The acyl carrier protein from Actinomadura offers an antibody a surface where acidic side chains lie close beside hydrophobic ones. A binder has to cover the greasy parts without stranding the carboxylates, which give up water when they are buried.

Target: MQEHTRQRPTSEALRAMVAEIMEIDVGEVTPEASFPTDLGMDSLQKTAVVVAMEQRFGVTLAPEQAAEARSVDDLLRLVGGEV

Starting antibody Fv: VH: EVQLVESGGGLVQPGGSLRLSCAASGFTISFKSVHWVRQSPGKGLEWVARINIEYMLLRYADSVKGRFTISADTSKNTAYLQMNSLRAEDTAIYYCSRTTMTVDSAETYWGQGTLVTVSS VL: DIQMTQSPILLSASVGDRVTITCRASQDVRKSLAWYQQRTNGSPRLLIYSADELSSGVPSRFSGSRSGTDFTLTISSLQPEDEADYYCQQRKNANLTFGAGTKVEIK

Computed backbone of the complex, before any changes:
């Protein structure tokens, strides 16, 4: 079984990516901030986040994972499975 | 090492057009947002437009919507602001700008600006 | 629209003085407020982001604070090179509204 060889993103990297896509201050993108309710993320921006996860970090989110990813903490859980 | 250089400003009559360029070096614009910000005499700074080329996320200030178009040419690492139907109130120094923020730091990059004068 | 109201418009102070510039947002922007410095004939330079975080390479005499919708930029000991215009900018939404600016002069 091959885990993967790509670099796993840090909380800081994901927060910066989301802030860039949203064009807002990185301080708004706390790890727990809700994408739809706290950040006001729309569907185009959410799609950009999903695409960026794959393009920048090599992480492909299944459709149900993408739907459930509502914060940086959620993204970290999906990529950082250290259990 | 990161630089932004604006060009294309000049004197133009009301109703005229200009195309501004923002040539970038030290980073690749296809993965970053680039903003246009203008500064009019005595009025301070006003955000105008932005582009994120990777995801084609474009936005304009209400004051320029329908008249200005932001675009980019990734092969030249250059962003553009096409300004049509220019008005006297569009007279300003136009800067292109990029801000990078992490949890530990923030850096901004601004060009030197290019002057646009809209006058009869 | 989020409006940013800066005061004072003009501030005259001596080298070594503590100076304070304020900025009020017309609605809650949380901590999404940046401060910029612009010297004569220069481009803007980021000083403070996220209301109170110091940008890279900015001297520690600069600091920012927030109380509700009121934001403060403080220069603890004014230096000759701090003579400039200072602007706040909200970064809560992508319209990125600036304040009208505060001119700081050395007397």
């Amino acid at each position: 079984m091959q885990e993967h060889t790509r670099q796993r993103p840090t909380s800081e990297a994901l927060r910066a990516m989301v802030a860039e896509i949203m064009e807002i201050d990185v301080g708004e993108v706390t790890p727990e901030a809700s994408f739809p309710t706290d950040l006001g993320m729309d569907s185009l921006q959410k799609t950009a986040v999903v695409v960026a996860m794959e393009q920048r970090f090599g992480v492909t989110l299944a459709p149900e994972q993408a739907a459930e990813a509502r914060s940086v903490d959620d993204l970290l859980r999906l990529v950082g499975g250290e259990v | 090492e990161v630089q932004l250089v604006e060009s294309g400003g000049g004197l133009v009559q009301p109703g005229g057009s200009l195309r501004l360029s923002c040539a970038a070096s030290g980073f690749t614009i296809s993965f970053k947002s680039v903003h246009w910000v203008r500064q009019s005499p005595g009025k301070g700074l006003e955000w105008v437009a932005r582009i994120n080329i990777e995801y084609m996320l474009l936005r304009y200030a209400d004051s320029v919507k329908g008249r200005f178009t932001i675009s980019a040419d990734t092969s030249k690492n250059t962003a553009y602001l096409q300004m049509n139907s220019l008005r006297a109130e569009d007279t300003a120094i136009y800067y292109c700008s990029r801000t990078t923020m992490t949890v530990d730091s923030a850096e901004t990059y601004w060009g030197q600006g290019t002057l646009v004068t809209v006058s009869s | 629209d989020i409006q940013m109201t800066q005061s004072p418009i003009l501030l005259s102070a001596s080298v070594g003085d503590r100076v304070t510039i304020t900025c009020r947002a017309s609605q809650d922007v949380r901590k999404s407020l940046a401060w910029y410095q612009q010297r004569t004939n220069g481009s803007p330079r980021l000083l403070i982001y996220s209301a109170d975080e110091l940008s890279s390479g900015v001297p520690s005499r600069f600091s920012g604070s927030r109380s509700g919708t009121d934001f403060t930029l403080t220069i603890s000991s004014l230096q000759p090179e701090d003579e400039a215009d200072y602007y706040c900018q909200q970064r809560k939404n992508a319209n990125l509204t600036f304040g009208a600016g505060t001119k700081v002069e050395i007397k």

Every structure and binding effect described here is a computed prediction, not a measurement. Residues are numbered sequentially along each chain, without an antibody numbering scheme. Each candidate is built on the template, the best design up to that point.

The first candidate carries heavy-chain V103R, replacing a CDR-H3 valine that rests against target Glu12 and Arg15. The model suggests that affinity stays about where it was. The arginine forms a salt bridge with Glu12, which may only compensate for the lost packing.

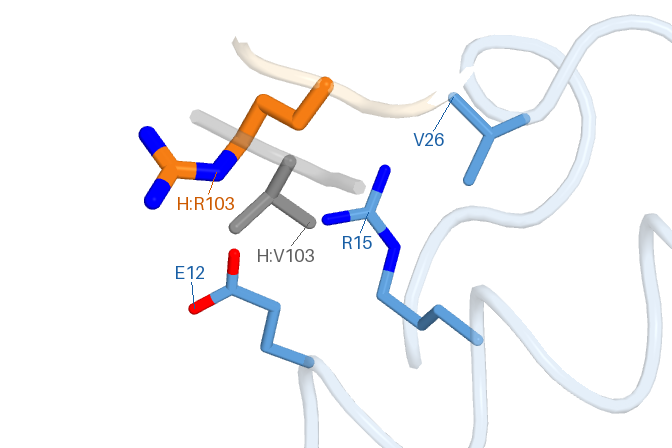
Heavy-chain V103R near target Glu12, Arg15 and Val26, with the old side chain gray, the new one orange and target residues blue. In every panel, a dashed line is a polar contact in that particular model; the text counts only contacts that most of the models share.

Heavy-chain L57I comes with light-chain R91K. Leu57 lies against target Leu44, while Arg91 makes a backbone-to-backbone hydrogen bond with target Asp25. This binder is predicted to roughly match the template. Ile57 touches Leu44 and Gln45, and Lys91 keeps the backbone bond, so these conservative swaps preserve the existing chemistry.

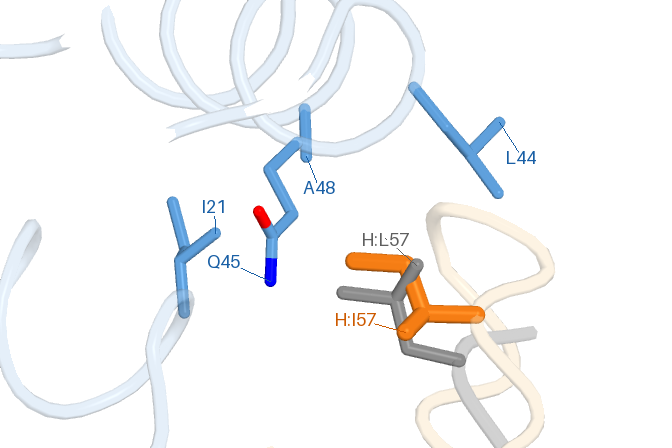
Heavy-chain L57I near target Ile21, Leu44, Gln45 and Ala48.

Heavy-chain D104E and light-chain V29G alter an aspartate close to the like charge of target Glu12 and a valine that grazes target Glu28. Relative to the template, the modelled interaction is neither stronger nor weaker. Neither new residue holds a steady contact, suggesting that both positions are peripheral.

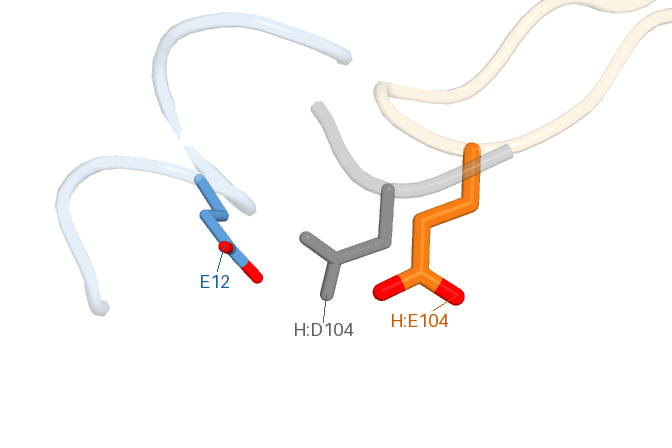
Heavy-chain D104E beside target Glu12.

Heavy-chain Y55N replaces a CDR-H2 ring that sits on target Ile21, Ala48 and Ala52. Compared with the template, it produces looser predicted binding. No reliable pose emerges, so the new contacts are unknown, but a small amide would plausibly cover this hydrophobic patch poorly.

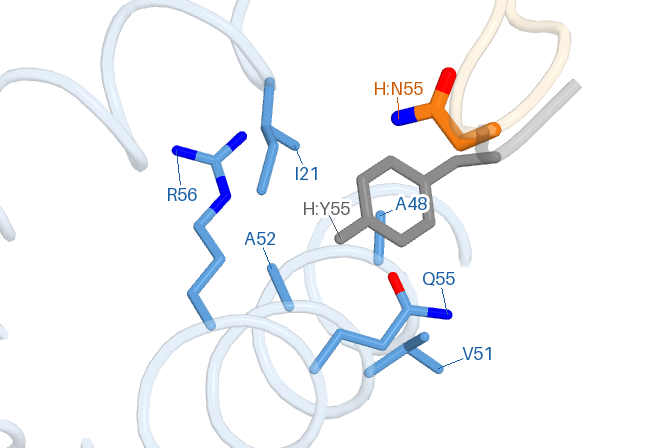
Heavy-chain Y55N with target Ile21, Ala48, Ala52 and neighboring residues.

Light-chain S32R changes a CDR-L1 serine that touches and hydrogen-bonds to target Glu28. Benchmarked against the template, the variant ranks far higher for predicted binding and becomes the new template. Arg32 forms a salt bridge with Glu28, lies along target Ile24 and hydrogen-bonds to the backbone of target Leu39. Its long stem and charged tip seem well matched to this mixed surface. The pose also shifts, letting heavy-chain Arg50 pair with target Glu23 and heavy-chain Tyr55 hydrogen-bond to target Glu20, so some benefit may be indirect.

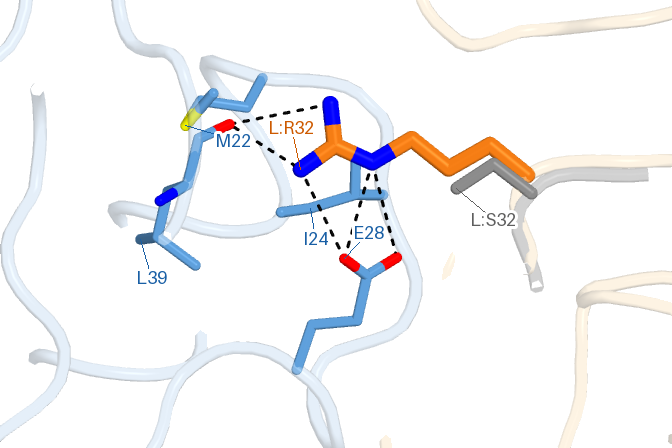
Light-chain S32R near target Met22, Ile24, Glu28 and Leu39, with the old binder laid onto the new pose.

Heavy-chain Y55F removes the hydroxyl from a tyrosine that now contacts target Met17, Ile21 and Ala52 and hydrogen-bonds to target Glu20 and Arg56. The model suggests lower affinity than before. Phenylalanine still covers Ile21, Ala48 and Ala52 but makes neither hydrogen bond, implying that the polar tip matters as well as the ring.

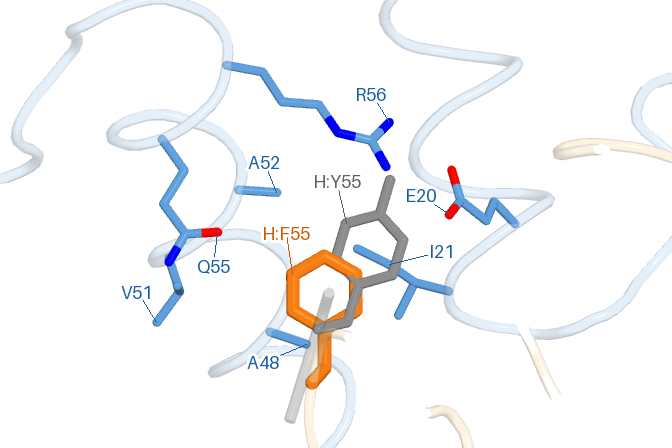
Heavy-chain Y55F among target Glu20, Ile21, Ala48, Ala52 and Arg56.

Heavy-chain N52F and light-chain K92F replace two residues with no steady target contact in the template. This binder is predicted to outbind the template, and both mutations are carried forward. In a shifted pose, Phe52 meets target Ile21 and Glu23, while Phe92 lies over target Asp38, Leu39 and Gly40. Added buried surface probably helps, though the two rings' contributions cannot be separated.

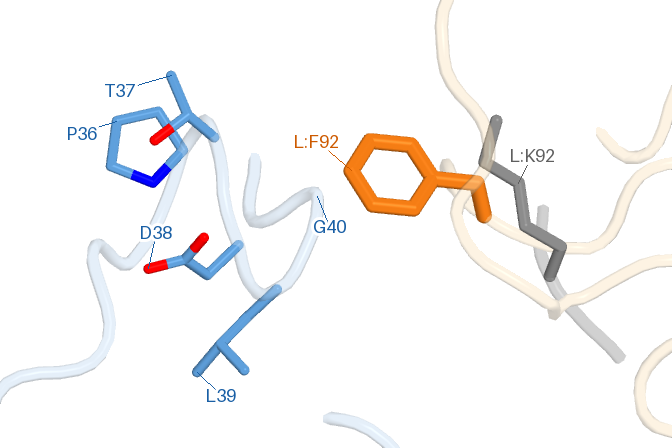
Light-chain K92F beside the target stretch from Pro36 to Gly40.

Heavy-chain T102R changes a threonine resting on target Asp25. The modelled interaction is about as strong as the template's. The arginine only brushes target Glu23, Ile24 and Asp25 and forms no salt bridge, so being near acids is apparently not enough.

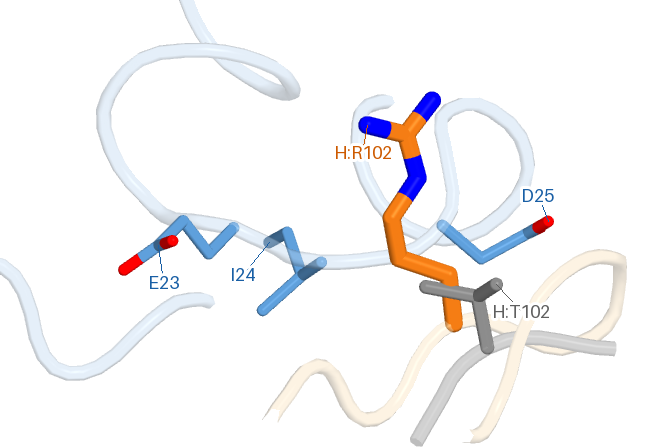
Heavy-chain T102R near target Glu23, Ile24 and Asp25.

The next candidate combines heavy-chain Y55V with light-chain R32S. Tyr55 touches target Ile21 and hydrogen-bonds to Glu20 and Arg56; Arg32 pairs with target Glu28, contacts Ile24 and bonds to the backbone of Asp38 and Leu39. Together the mutations produce much looser predicted binding than the template's. The pose moves, with Val55 on target Ala48, Val51 and Ala52 and Ser32 scarcely reaching Ile24 and Glu28. Both sets of polar contacts vanish, and either loss could contribute.

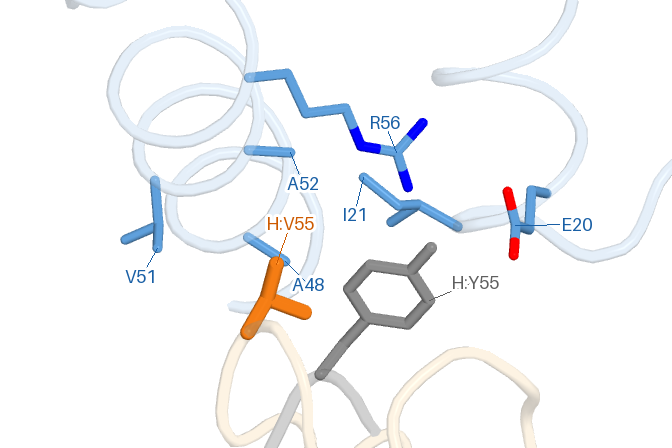
Heavy-chain Y55V among target Glu20, Ile21, Ala48, Val51, Ala52 and Arg56.

Heavy-chain S33Y/Y55E changes the same tyrosine along with a CDR-H1 serine that hydrogen-bonds to target Glu23. Against the template, the variant ranks far lower for predicted binding. In an altered pose, Tyr33 touches Glu23 and bonds to the backbone of target Ile21, while Glu55 lies on target Ala48 and Val51. A carboxylate on that nonpolar surface is probably costly, although crowding at position 33 may share the blame.

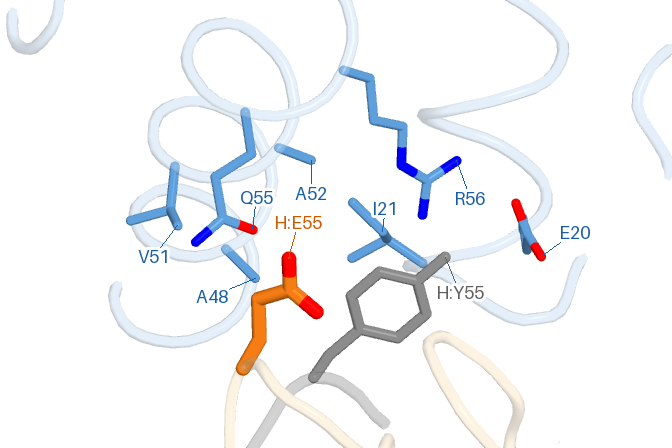
Heavy-chain Y55E with target Glu20, Ala48, Val51, Arg56 and neighboring residues.

Heavy-chain F52M/Y55Q replaces two rings that both touch target Ile21, with Phe52 also on Glu23 and Tyr55 bonded to Glu20 and Arg56. The model suggests much lower affinity than before. The pose shifts, Met52 keeps only Ile21, and Gln55 contacts Ile21, Ala48 and Ala52 without the tyrosine's hydrogen bonds. Flexible chains may be poor substitutes for these rings, but neither mutation is isolated.

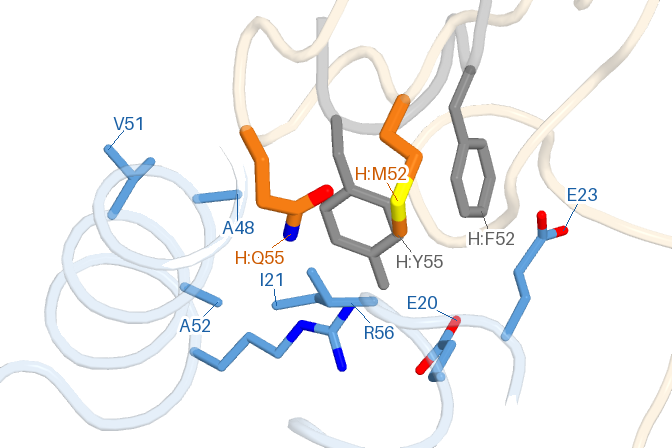
Heavy-chain F52M/Y55Q near target Glu20, Ile21, Glu23, Ala52 and Arg56.

Light-chain R32V replaces the arginine that spans target Ile24, Glu28, Asp38 and Leu39. This binder is predicted to underperform the template. Valine retains only the contact with Ile24, suggesting that hydrophobic packing alone cannot stand in for arginine's reach, salt bridge and hydrogen bonds.

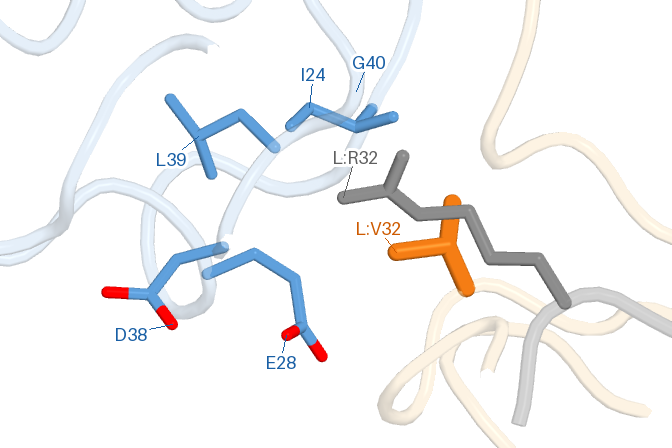
Light-chain R32V among target Ile24, Glu28, Asp38, Leu39 and Gly40.

Heavy-chain S33K/T102Y changes the serine bonded to target Glu23 and the threonine on target Asp25. Relative to the template, the modelled interaction is far weaker. Lys33 gains a salt bridge with Glu23, and Tyr102 just skims Asp25 and Val26. Meanwhile heavy-chain Phe52 loses its hold on target Ile21 and Glu23, and Tyr55 its bond to target Glu20. Bulk at position 33 may disturb these neighbors, though Tyr102 could also be responsible.

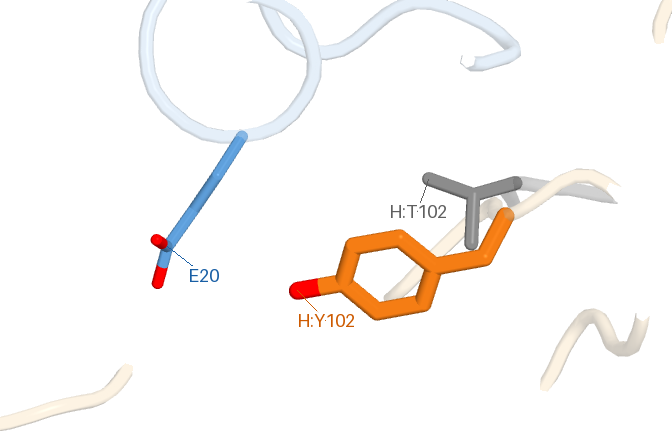
Heavy-chain T102Y and target Glu20, with the old binder laid onto the new pose.

Heavy-chain R59M replaces a CDR-H2 arginine that forms a salt bridge with target Asp42. The mutation produces tighter predicted binding than the template's and is kept. Met59 settles against target Leu44 and Gln45, where nonpolar packing may be worth more than the ion pair. Contacts also rearrange around target Glu23, which gains a hydrogen bond from heavy-chain His35 and loses contact with Phe52, so the cause may not be purely local.

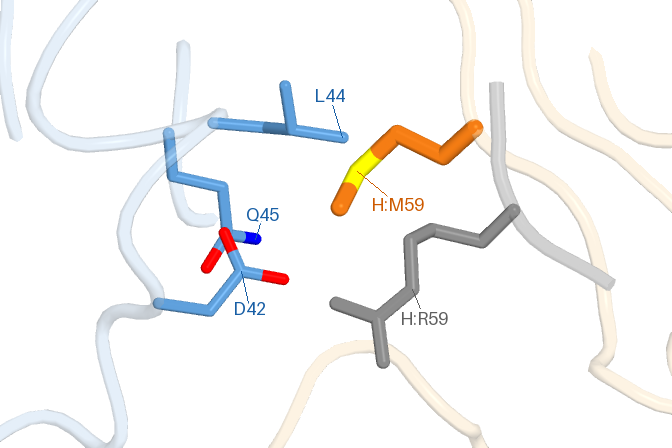
Heavy-chain R59M near target Asp42, Leu44 and Gln45.

Heavy-chain M56N comes with light-chain F92W. Met56 grazes target Val51 and Gln55, while Phe92 covers target Asp38, Leu39 and Gly40. The variant ranks about level with the template for predicted binding and is not adopted. Asn56 makes no steady contact. Trp92 extends to target Thr37, but light-chain Arg30 and Arg32 lose their polar links to Asp38, perhaps cancelling any gain.

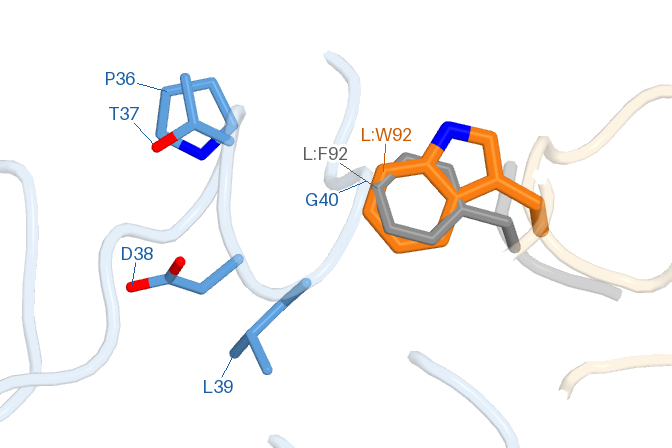
Light-chain F92W beside the target stretch from Pro36 to Gly40.

The best design overall carries heavy-chain N52F/R59M and light-chain S32R/K92F. Its modelled interface is confident, and its predicted binding is far better than that of the starting antibody.

Final Fv: VH: EVQLVESGGGLVQPGGSLRLSCAASGFTISFKSVHWVRQSPGKGLEWVARIFIEYMLLMYADSVKGRFTISADTSKNTAYLQMNSLRAEDTAIYYCSRTTMTVDSAETYWGQGTLVTVSS VL: DIQMTQSPILLSASVGDRVTITCRASQDVRKRLAWYQQRTNGSPRLLIYSADELSSGVPSRFSGSRSGTDFTLTISSLQPEDEADYYCQQRFNANLTFGAGTKVEIK

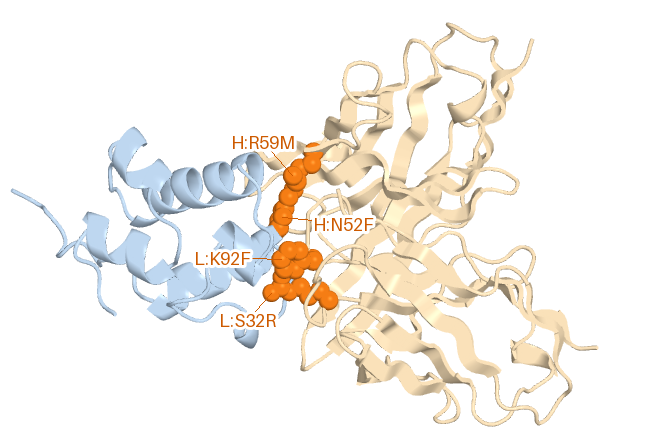
The final complex, with the target pale blue, the binder pale orange and side chains that differ from the start as orange spheres.

The predictions favor two anchors that combine packing with polar bonds. One is arginine at light-chain 32, lying across target Ile24 and Leu39 while engaging Glu28 and the backbone of Asp38 and Leu39. The other is tyrosine at heavy-chain 55, covering target Met17, Ile21 and Ala52 while bonding to Glu20 and Arg56. Around them, the models favor methionine at heavy-chain 59 against target Leu44 and Gln45, and aromatic rings, supported only as a pair, at heavy-chain 52 and light-chain 92. Target Glu23 is held by heavy-chain Ser33, His35 and Arg50 and light-chain Arg91; keeping position 33 small looks prudent, though larger residues appear there only alongside other mutations.

The predictions argue against shortening light-chain Arg32, against stripping heavy-chain Tyr55 of its ring or hydroxyl, and against adding positive charge simply because the target is acidic. Arginine brings no computed gain at heavy-chain 102 or 103, and at heavy-chain 59 a nonpolar side chain is preferred to a salt bridge.